# A nanobody against a teleost pentraxin

A histidine projects from a strand of the target, a pentraxin family member from teleost fish, between a valine-bearing loop and a short helix. A nanobody is modelled against this surface, and in each step mutations are made to the template, the best design so far. All structures and outcomes are computed rather than measured, with each change judged from the predicted interface.

Target sequence: MRSRRIFSSVTPDLPLSLSSFTVCLWAKPVSVSNRTVLFSYGTKRNPYEIQLLLSGTRALFTVGGEAHLVEARGVVKGGGVWTHLCGAWSSEQGIASLWADGHRVAYTPGVAEGHMLPDGGSLQLGQEKNDGGMPGFEGGFDAKLAFAGKMTGVNMWDRVLTEEEISQLALQDGEGCEQRGNVVGWGLTEIVPHGGAQFIN

Starting nanobody: QVQLQESGGGLVQPGGSLRLSCAASGDVSSINIVGWYRQSPGKQRELVATITSFGYTRHVYSVKGRFTISRENAKNAWYLQMNSLKPEDTGVYYCHAALGYREGSWGQGTQVTVSS

Folding the sequences together gives this model.
């Protein structure tokens, strides 16, 4: 267990008893680090039900436990640059995929095949060093979460999004309606900062 | 803060070719995705092709096999090679740079006209 972590907890809009999901977010790390957790869900029995994290220029995605790791190398450009990341998983055939900037960068069958995510755990977003500033979440829709960097646009669906849907999320061209997740919808779902984490509108 | 400038448009006969260029200046290292879009008269602007900062490309079905998006690393420039042009390809072509969540930059556009 890490001795100290600044993070935010998320109260999802639907139970996490899921046989499929997609989670997407934008991350802008300050610098390349050994390990930075962006999105995690776990229970007492399995603290690693879902993890999406960075390690150097790699993106890592775990479903159902640490033994079920999906990796994509060279998908993060280092500090100061935004990357759009999605992890998608279906229990049927255990298909896990990783997406960076709208393109599939890893695809692995047999990841936690047949597994059902249990509800009742803790859903958390990474940490940020905050140099002070305004009190946290205001209005809900423009708040940003940051770890050693910035994080925003966190969404989760109870289904596997199509390539077209993921590509549209990454383009940010203003041509389509912004789609929000039904399990976690950025700007709609309750997010509570801890350990000095703050949302800045 | 990225500025984009398109060039290379013009009038061409059906079956002809053009190469569009998109030159970027400013904070170019922040660009995640470059896309070419087109807008025909009276229609909404539509995606044509994209290329990521790591070189992955995607083309919409209507142009696949005819158009090719590419990047010239040394010049901070992106291209759309358009072959086997059809009258339906007529429109204003824009490049777009995705910079992050709700952050992007558009060029001014370049006219492509495919006509006998």

Numbering is sequential along each chain, not by an antibody scheme. The binder's three variable loops are CDR1, CDR2 and CDR3. Initially, CDR1 lies against target Asp101, CDR2 covers the histidine, His103, and CDR3 reaches target Trp26 and Gln172.

## Tyrosine in place of Thr52, histidine in place of Tyr56

The binder is changed by these two CDR2 mutations, and what follows for predicted binding is severe impairment. Both original residues rest on target His103, with Tyr56 also touching Val105. The mutant cannot be placed with confidence. A ring at 52 may crowd the histidine, but neither mutation is isolated.

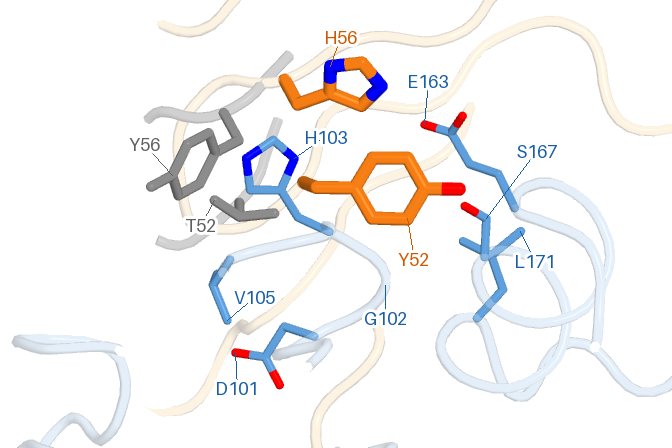
Binder Tyr52 and His56 (orange) replace Thr52 and Tyr56 (gray) near target His103 and Val105 (blue). These views use one predicted model apiece and draw its polar contacts as dashes; the text follows the consensus of the predictions, so the two can differ.

## Asparagine in place of Ala98, lysine in place of Gly104

This CDR3 double mutant is classified, by prediction, as affinity-enhancing and becomes the template. Ala98 only grazes target Ala170 and Leu171, whereas asparagine hydrogen-bonds to both backbones and to Gln172. Lys104 bonds to the backbone of target Gln172, where glycine had no stable contact. Polar side chains plausibly suit the exposed backbone at this helix end, though the credit belongs to the pair.

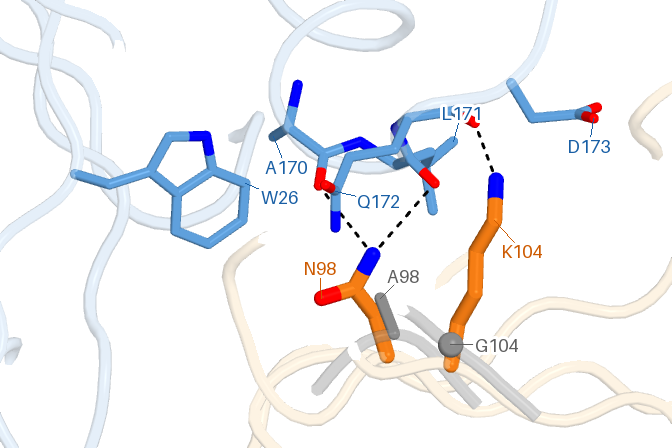
Binder Asn98 and Lys104 replace Ala98 and Gly104 near target Ala170, Leu171 and Gln172.

## Serine in place of Phe54

From what the model says, serine at this CDR2 position likely diminishes binding. Phenylalanine lies along the target loop from Gly74 to Lys77, while serine offers one hydrogen bond to the Gly74 backbone. That bond apparently cannot repay the lost nonpolar contact.

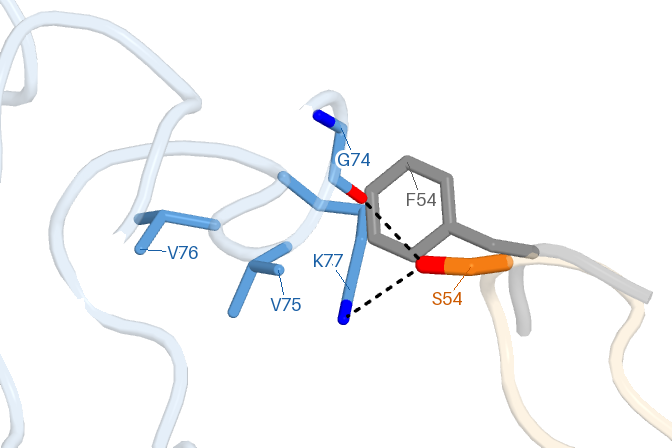
Binder Ser54 replaces Phe54 beside target Gly74 to Lys77.

## Arginine in place of Phe54, alanine in place of Asn98, serine in place of Lys104

With these three mutations, the expected consequence is impaired binding. Arg54 touches only Val75 of the target loop. Ala98 leans on target Leu171 but forfeits the asparagine's hydrogen bonds, while Ser104 keeps the bond to the Gln172 backbone. The losses at 54 and 98 could both contribute.

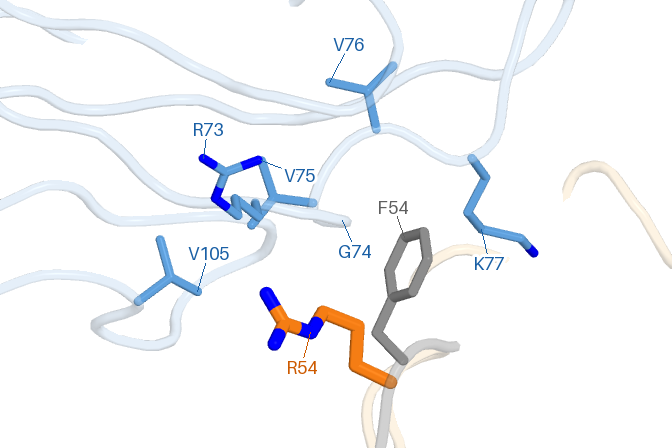
Binder Arg54 replaces Phe54 near target Val75 and Lys77.

## Serine in place of Phe54, phenylalanine in place of Tyr101

The computed classification of this mutant is affinity-reducing. Ser54 again trades packing for one hydrogen bond. In CDR3, Phe101 retains the tyrosine's contacts with target Trp26, Thr152 and Asn201 but loses Trp82. Since Ser54 is unfavorable alone, the value of the tyrosine hydroxyl remains unclear.

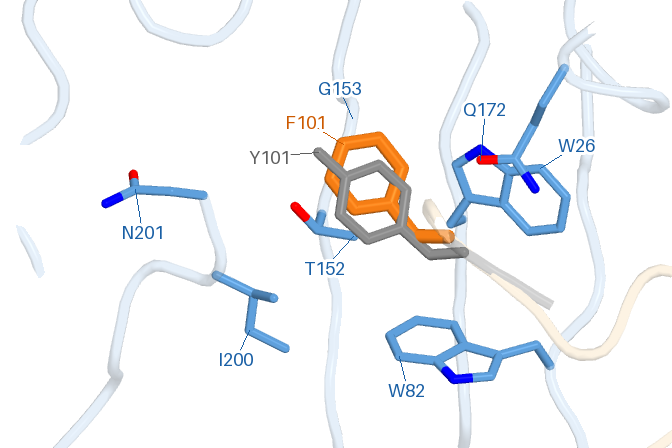
Binder Phe101 replaces Tyr101 among target Trp26, Trp82, Thr152 and Asn201.

## Leucine in place of Ile33, leucine in place of Phe54

According to the model, the two leucines likely weaken binding. In CDR1, Leu33 keeps target Ala170 and Leu171 but loses Asp101, and Leu54 reaches only Val75 of the target loop. Both positions remain hydrophobic, which suggests that shape matters at one or both.

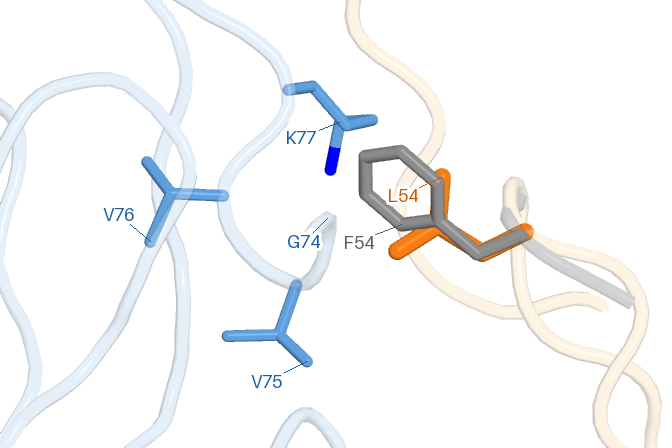
Binder Leu54 replaces Phe54 beside target Gly74 to Lys77.

## Serine in place of Tyr101

The binder receives serine at 101, and predicted binding is impaired. Tyrosine spans target Trp26, Trp82, Thr152 and Asn201, of which serine touches only Trp26. This single mutation suggests that the patch needs a large side chain to cover it.

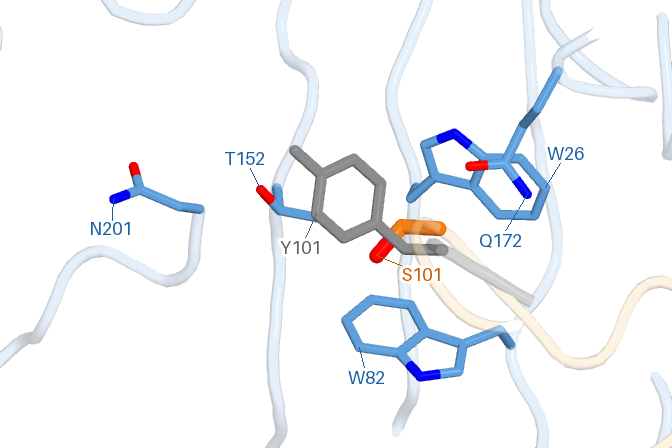
Binder Ser101 replaces Tyr101 near target Trp26, Trp82, Thr152 and Asn201.

## Serine in place of Thr52, serine in place of Phe54, alanine in place of Asn98

This triple mutant is predicted to be affinity-reducing. Ser52 preserves the contact with target His103, but Ser54 gives up the loop packing and Ala98 loses the bonds at the helix end. These losses leave the effect of Ser52 itself unresolved.

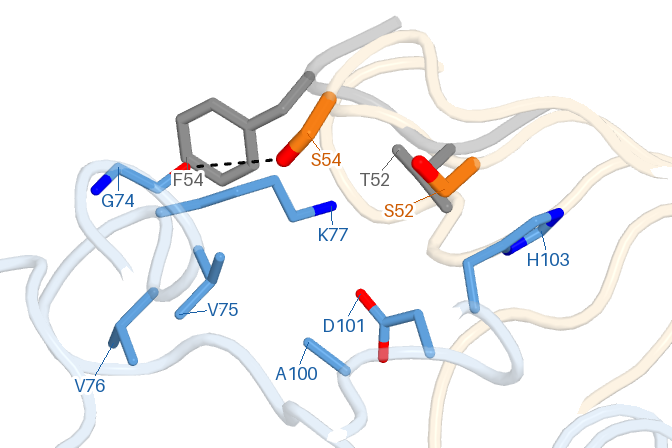
Binder Ser52 and Ser54 replace Thr52 and Phe54 near target His103 and Gly74 to Lys77.

## Tyrosine in place of Asn32, arginine in place of Phe54

The model indicates that these mutations likely diminish binding greatly. Asn32, in CDR1, hydrogen-bonds to target Asp101 and the Trp82 backbone, and Phe54 covers the neighboring loop. No reliable arrangement emerges for the mutant. Tyrosine may be too bulky at 32, although Arg54 could share responsibility.

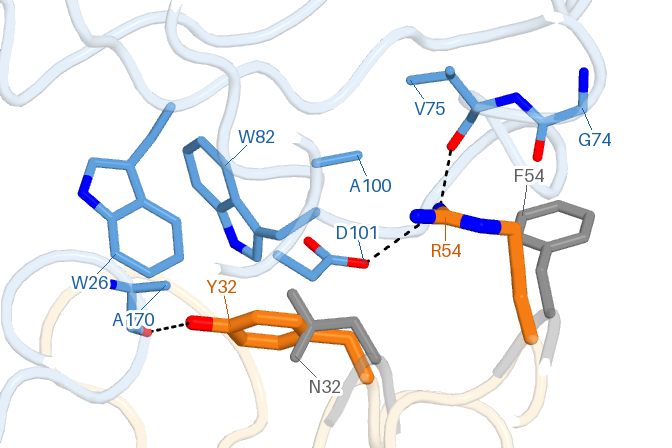
Binder Tyr32 and Arg54 replace Asn32 and Phe54 near target Trp82, Asp101 and Val75.

## Asparagine in place of Ser53

The binder is changed by asparagine at 53 in CDR2, with no net effect on predicted binding. Serine rests against target Lys77, whereas asparagine merely brushes Lys77 and Val81. The serine's contact seems to contribute little, and the template is retained.

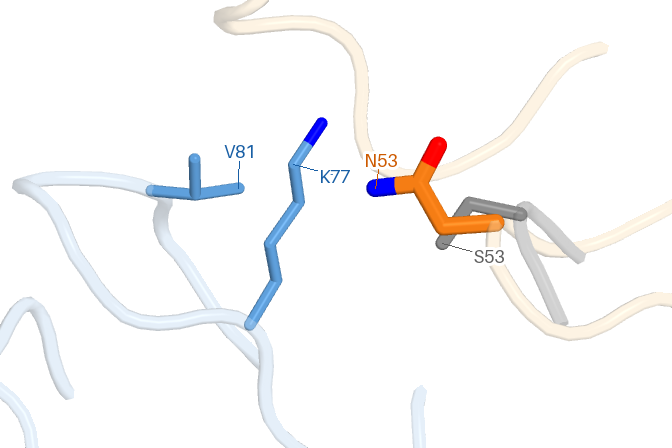
Binder Asn53 replaces Ser53 near target Lys77 and Val81.

## Leucine in place of Ser53, serine in place of Tyr56

This mutant is classed as affinity-neutral in the prediction and is not carried forward. Leu53 maintains contact with target Lys77. Ser56 loses target Val105 but hydrogen-bonds to His103, while binder Phe54 shifts from target Gly74 and Val76 toward Ala100 and Val105. These exchanges may offset the missing ring.

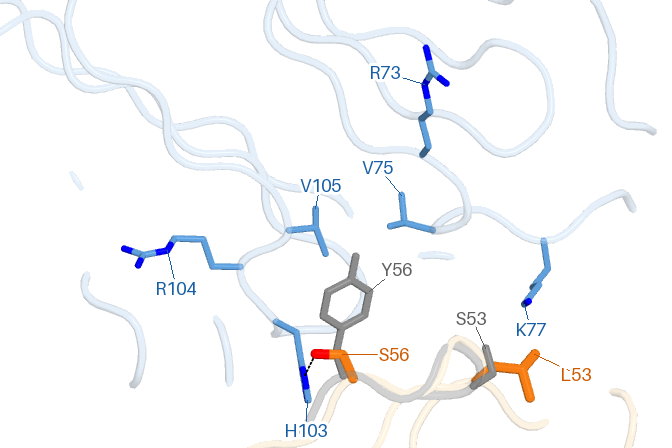
Binder Leu53 and Ser56 replace Ser53 and Tyr56 near target Lys77, His103 and Val105.

## Lysine in place of Asn32

From what the model says, lysine here likely diminishes binding sharply. It keeps the bond to the backbone of target Trp82, packs against Val81 and Trp82, and forms a salt bridge with Asp101. Binder Asn98 loses its bond to target Gln172, but the contacts hardly explain so large a decline. A long, charged side chain may be costly to bury here.

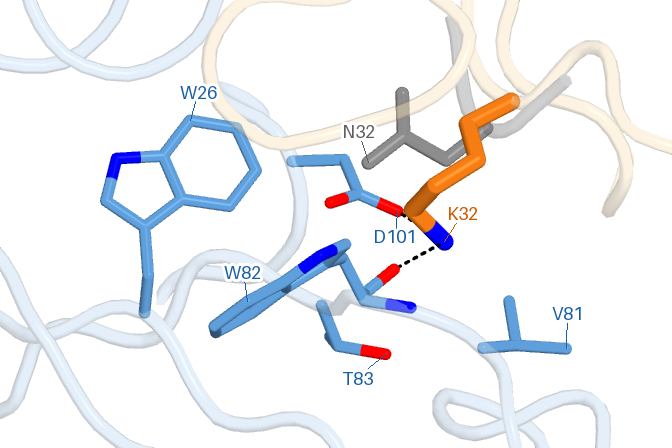
Binder Lys32 replaces Asn32 near target Val81, Trp82 and Asp101.

## Glutamine in place of Thr50

Glutamine enters CDR2 at 50, and the predicted result is impairment. Threonine hydrogen-bonds to target His103 and touches Leu171. Glutamine contacts both but bonds to Ser167 instead. The shorter residue may fit better between strand and helix.

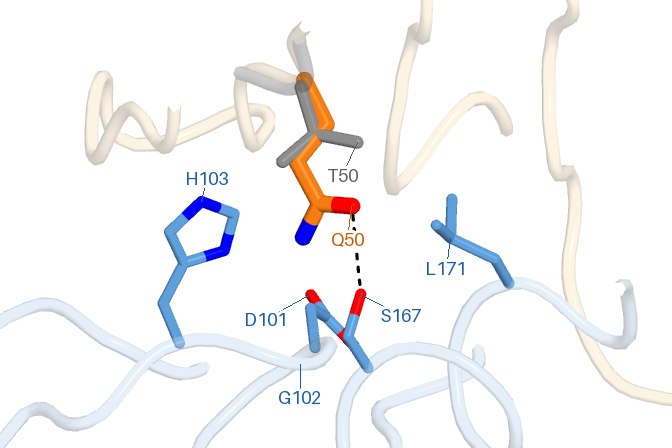
Binder Gln50 replaces Thr50 near target His103, Ser167 and Leu171.

## Isoleucine in place of Ser29

The computed classification of this CDR1 mutant is affinity-neutral, and the template stays. Both residues hydrogen-bond to target Lys77 through their own backbone, which probably explains why the side chain matters little.

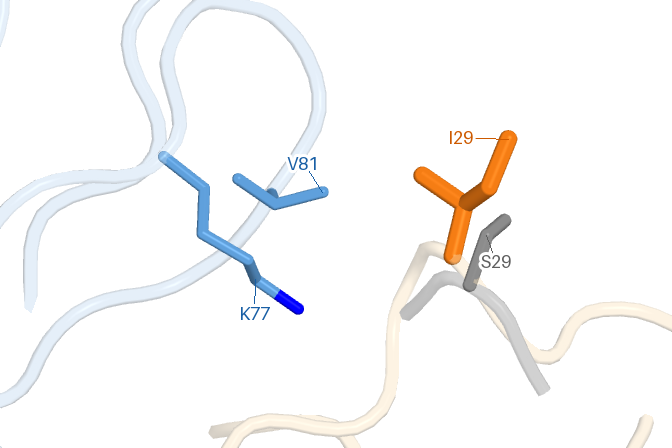
Binder Ile29 replaces Ser29 near target Lys77 and Val81.

## Serine in place of Thr52

According to the model, this mutation likely enhances binding, and it enters the template. Serine still rests on target His103. The backbone of binder Tyr56 gains a bond to that histidine and binder Arg58 packs against target Ser167, although binder Asn98 loses its bond to target Gln172. Removing a methyl group may let CDR2 settle closer.

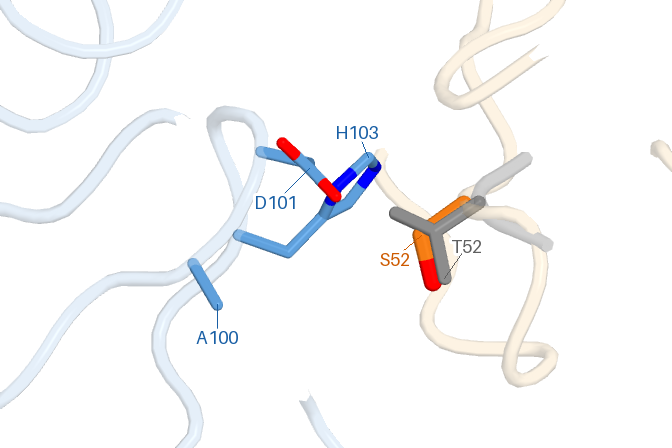
Binder Ser52 replaces Thr52 near target Asp101 and His103.

## Isoleucine in place of Asn32, threonine in place of Ser52, isoleucine in place of Phe54

The binder is changed at three positions, and what follows for predicted binding is enhancement, making this the template. Ile32 gives up the hydrogen bond to target Asp101 but still packs against it and now reaches Trp26. Thr52 stays on target His103, and Ile54 holds Val75 and Lys77, a smaller footprint than phenylalanine's. Binder Arg58 adds contacts with target Gly102 and His103. Compact, branched hydrophobic residues plausibly suit 32 and 54, but no mutation can be credited individually.

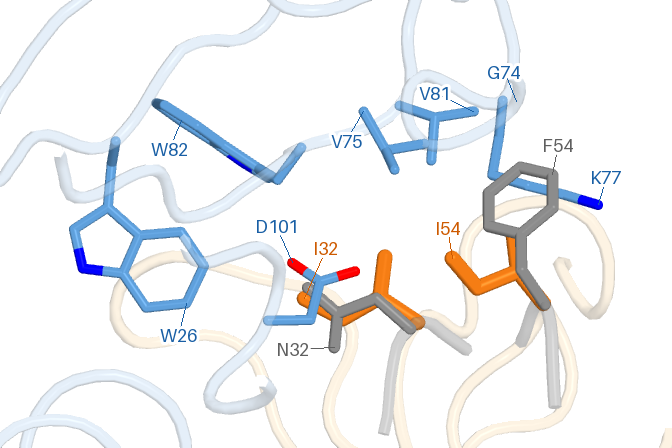
Binder Ile32 and Ile54 replace Asn32 and Phe54 near target Trp26, Asp101, Val75 and Lys77.

## Glutamate in place of Ile54, threonine in place of Tyr56

This mutant is predicted to be strongly affinity-reducing. Glu54 loses target Val75 and Lys77 and brings its negative charge close to Asp101. Thr56 keeps target His103 but loses Val105. Charge repulsion probably compounds the lost packing.

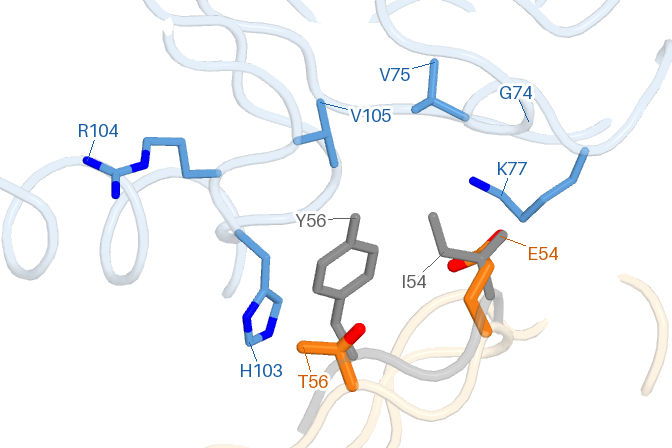
Binder Glu54 and Thr56 replace Ile54 and Tyr56 near target Val75, Lys77, His103 and Val105.

## Isoleucine in place of Tyr56, asparagine in place of Arg58

The model suggests that these CDR2 mutations likely diminish binding. Ile56 retains target His103 but not Val105. Arg58 makes a salt bridge with target Glu163 and hydrogen bonds to Ser167 and the Gly102 backbone, whereas asparagine only skims His103. Losing that network is a plausible cause, though it is not tested separately.

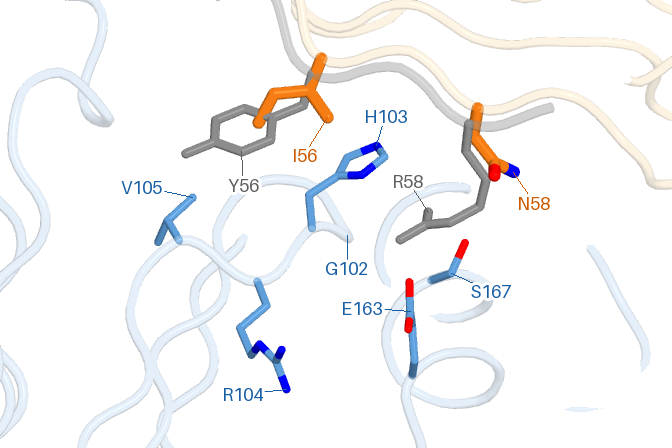
Binder Ile56 and Asn58 replace Tyr56 and Arg58 near target His103, Val105, Glu163 and Ser167.

## What the target asks of a binder

The best design carries Ile32, Ile54, Asn98 and Lys104, with position 52 restored to threonine. Its interface is confidently modelled, and its predicted binding is far better than that of the starting nanobody.

Final nanobody: QVQLQESGGGLVQPGGSLRLSCAASGDVSSIIIVGWYRQSPGKQRELVATITSIGYTRHVYSVKGRFTISRENAKNAWYLQMNSLKPEDTGVYYCHANLGYREKSWGQGTQVTVSS

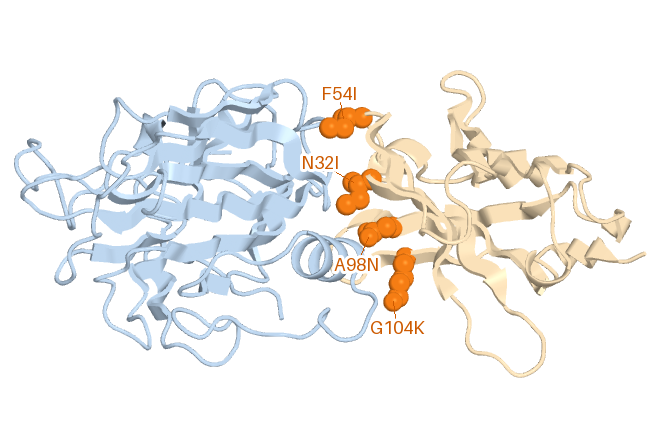
The final complex shows the target in pale blue, the binder in pale orange and the changed side chains as orange spheres.

The predictions favor hydrophobic cover of target Val75 and Lys77 from binder position 54, by isoleucine or phenylalanine, and a large aromatic residue at 101 against target Trp26 and Trp82. Isoleucine or asparagine suits 32, beside target Asp101, with isoleucine retained at 33. Around target His103, they favor small residues at 50 and 52, tyrosine at 56, and an arginine at 58 that reaches target Glu163. At the helix end, they favor Asn98, which bonds to the target backbone. Its companion Lys104 makes no steady contact in the final model. Binder positions 29 and 53 appear tolerant.

The predictions disfavor lysine at 32, glutamine at 50, and serine at 54 or 101. From combined mutations, they also caution against rings at 32 or 52, charge at 54, and shortening Arg58. An added salt bridge or hydrogen bond does not by itself improve predicted binding at this site.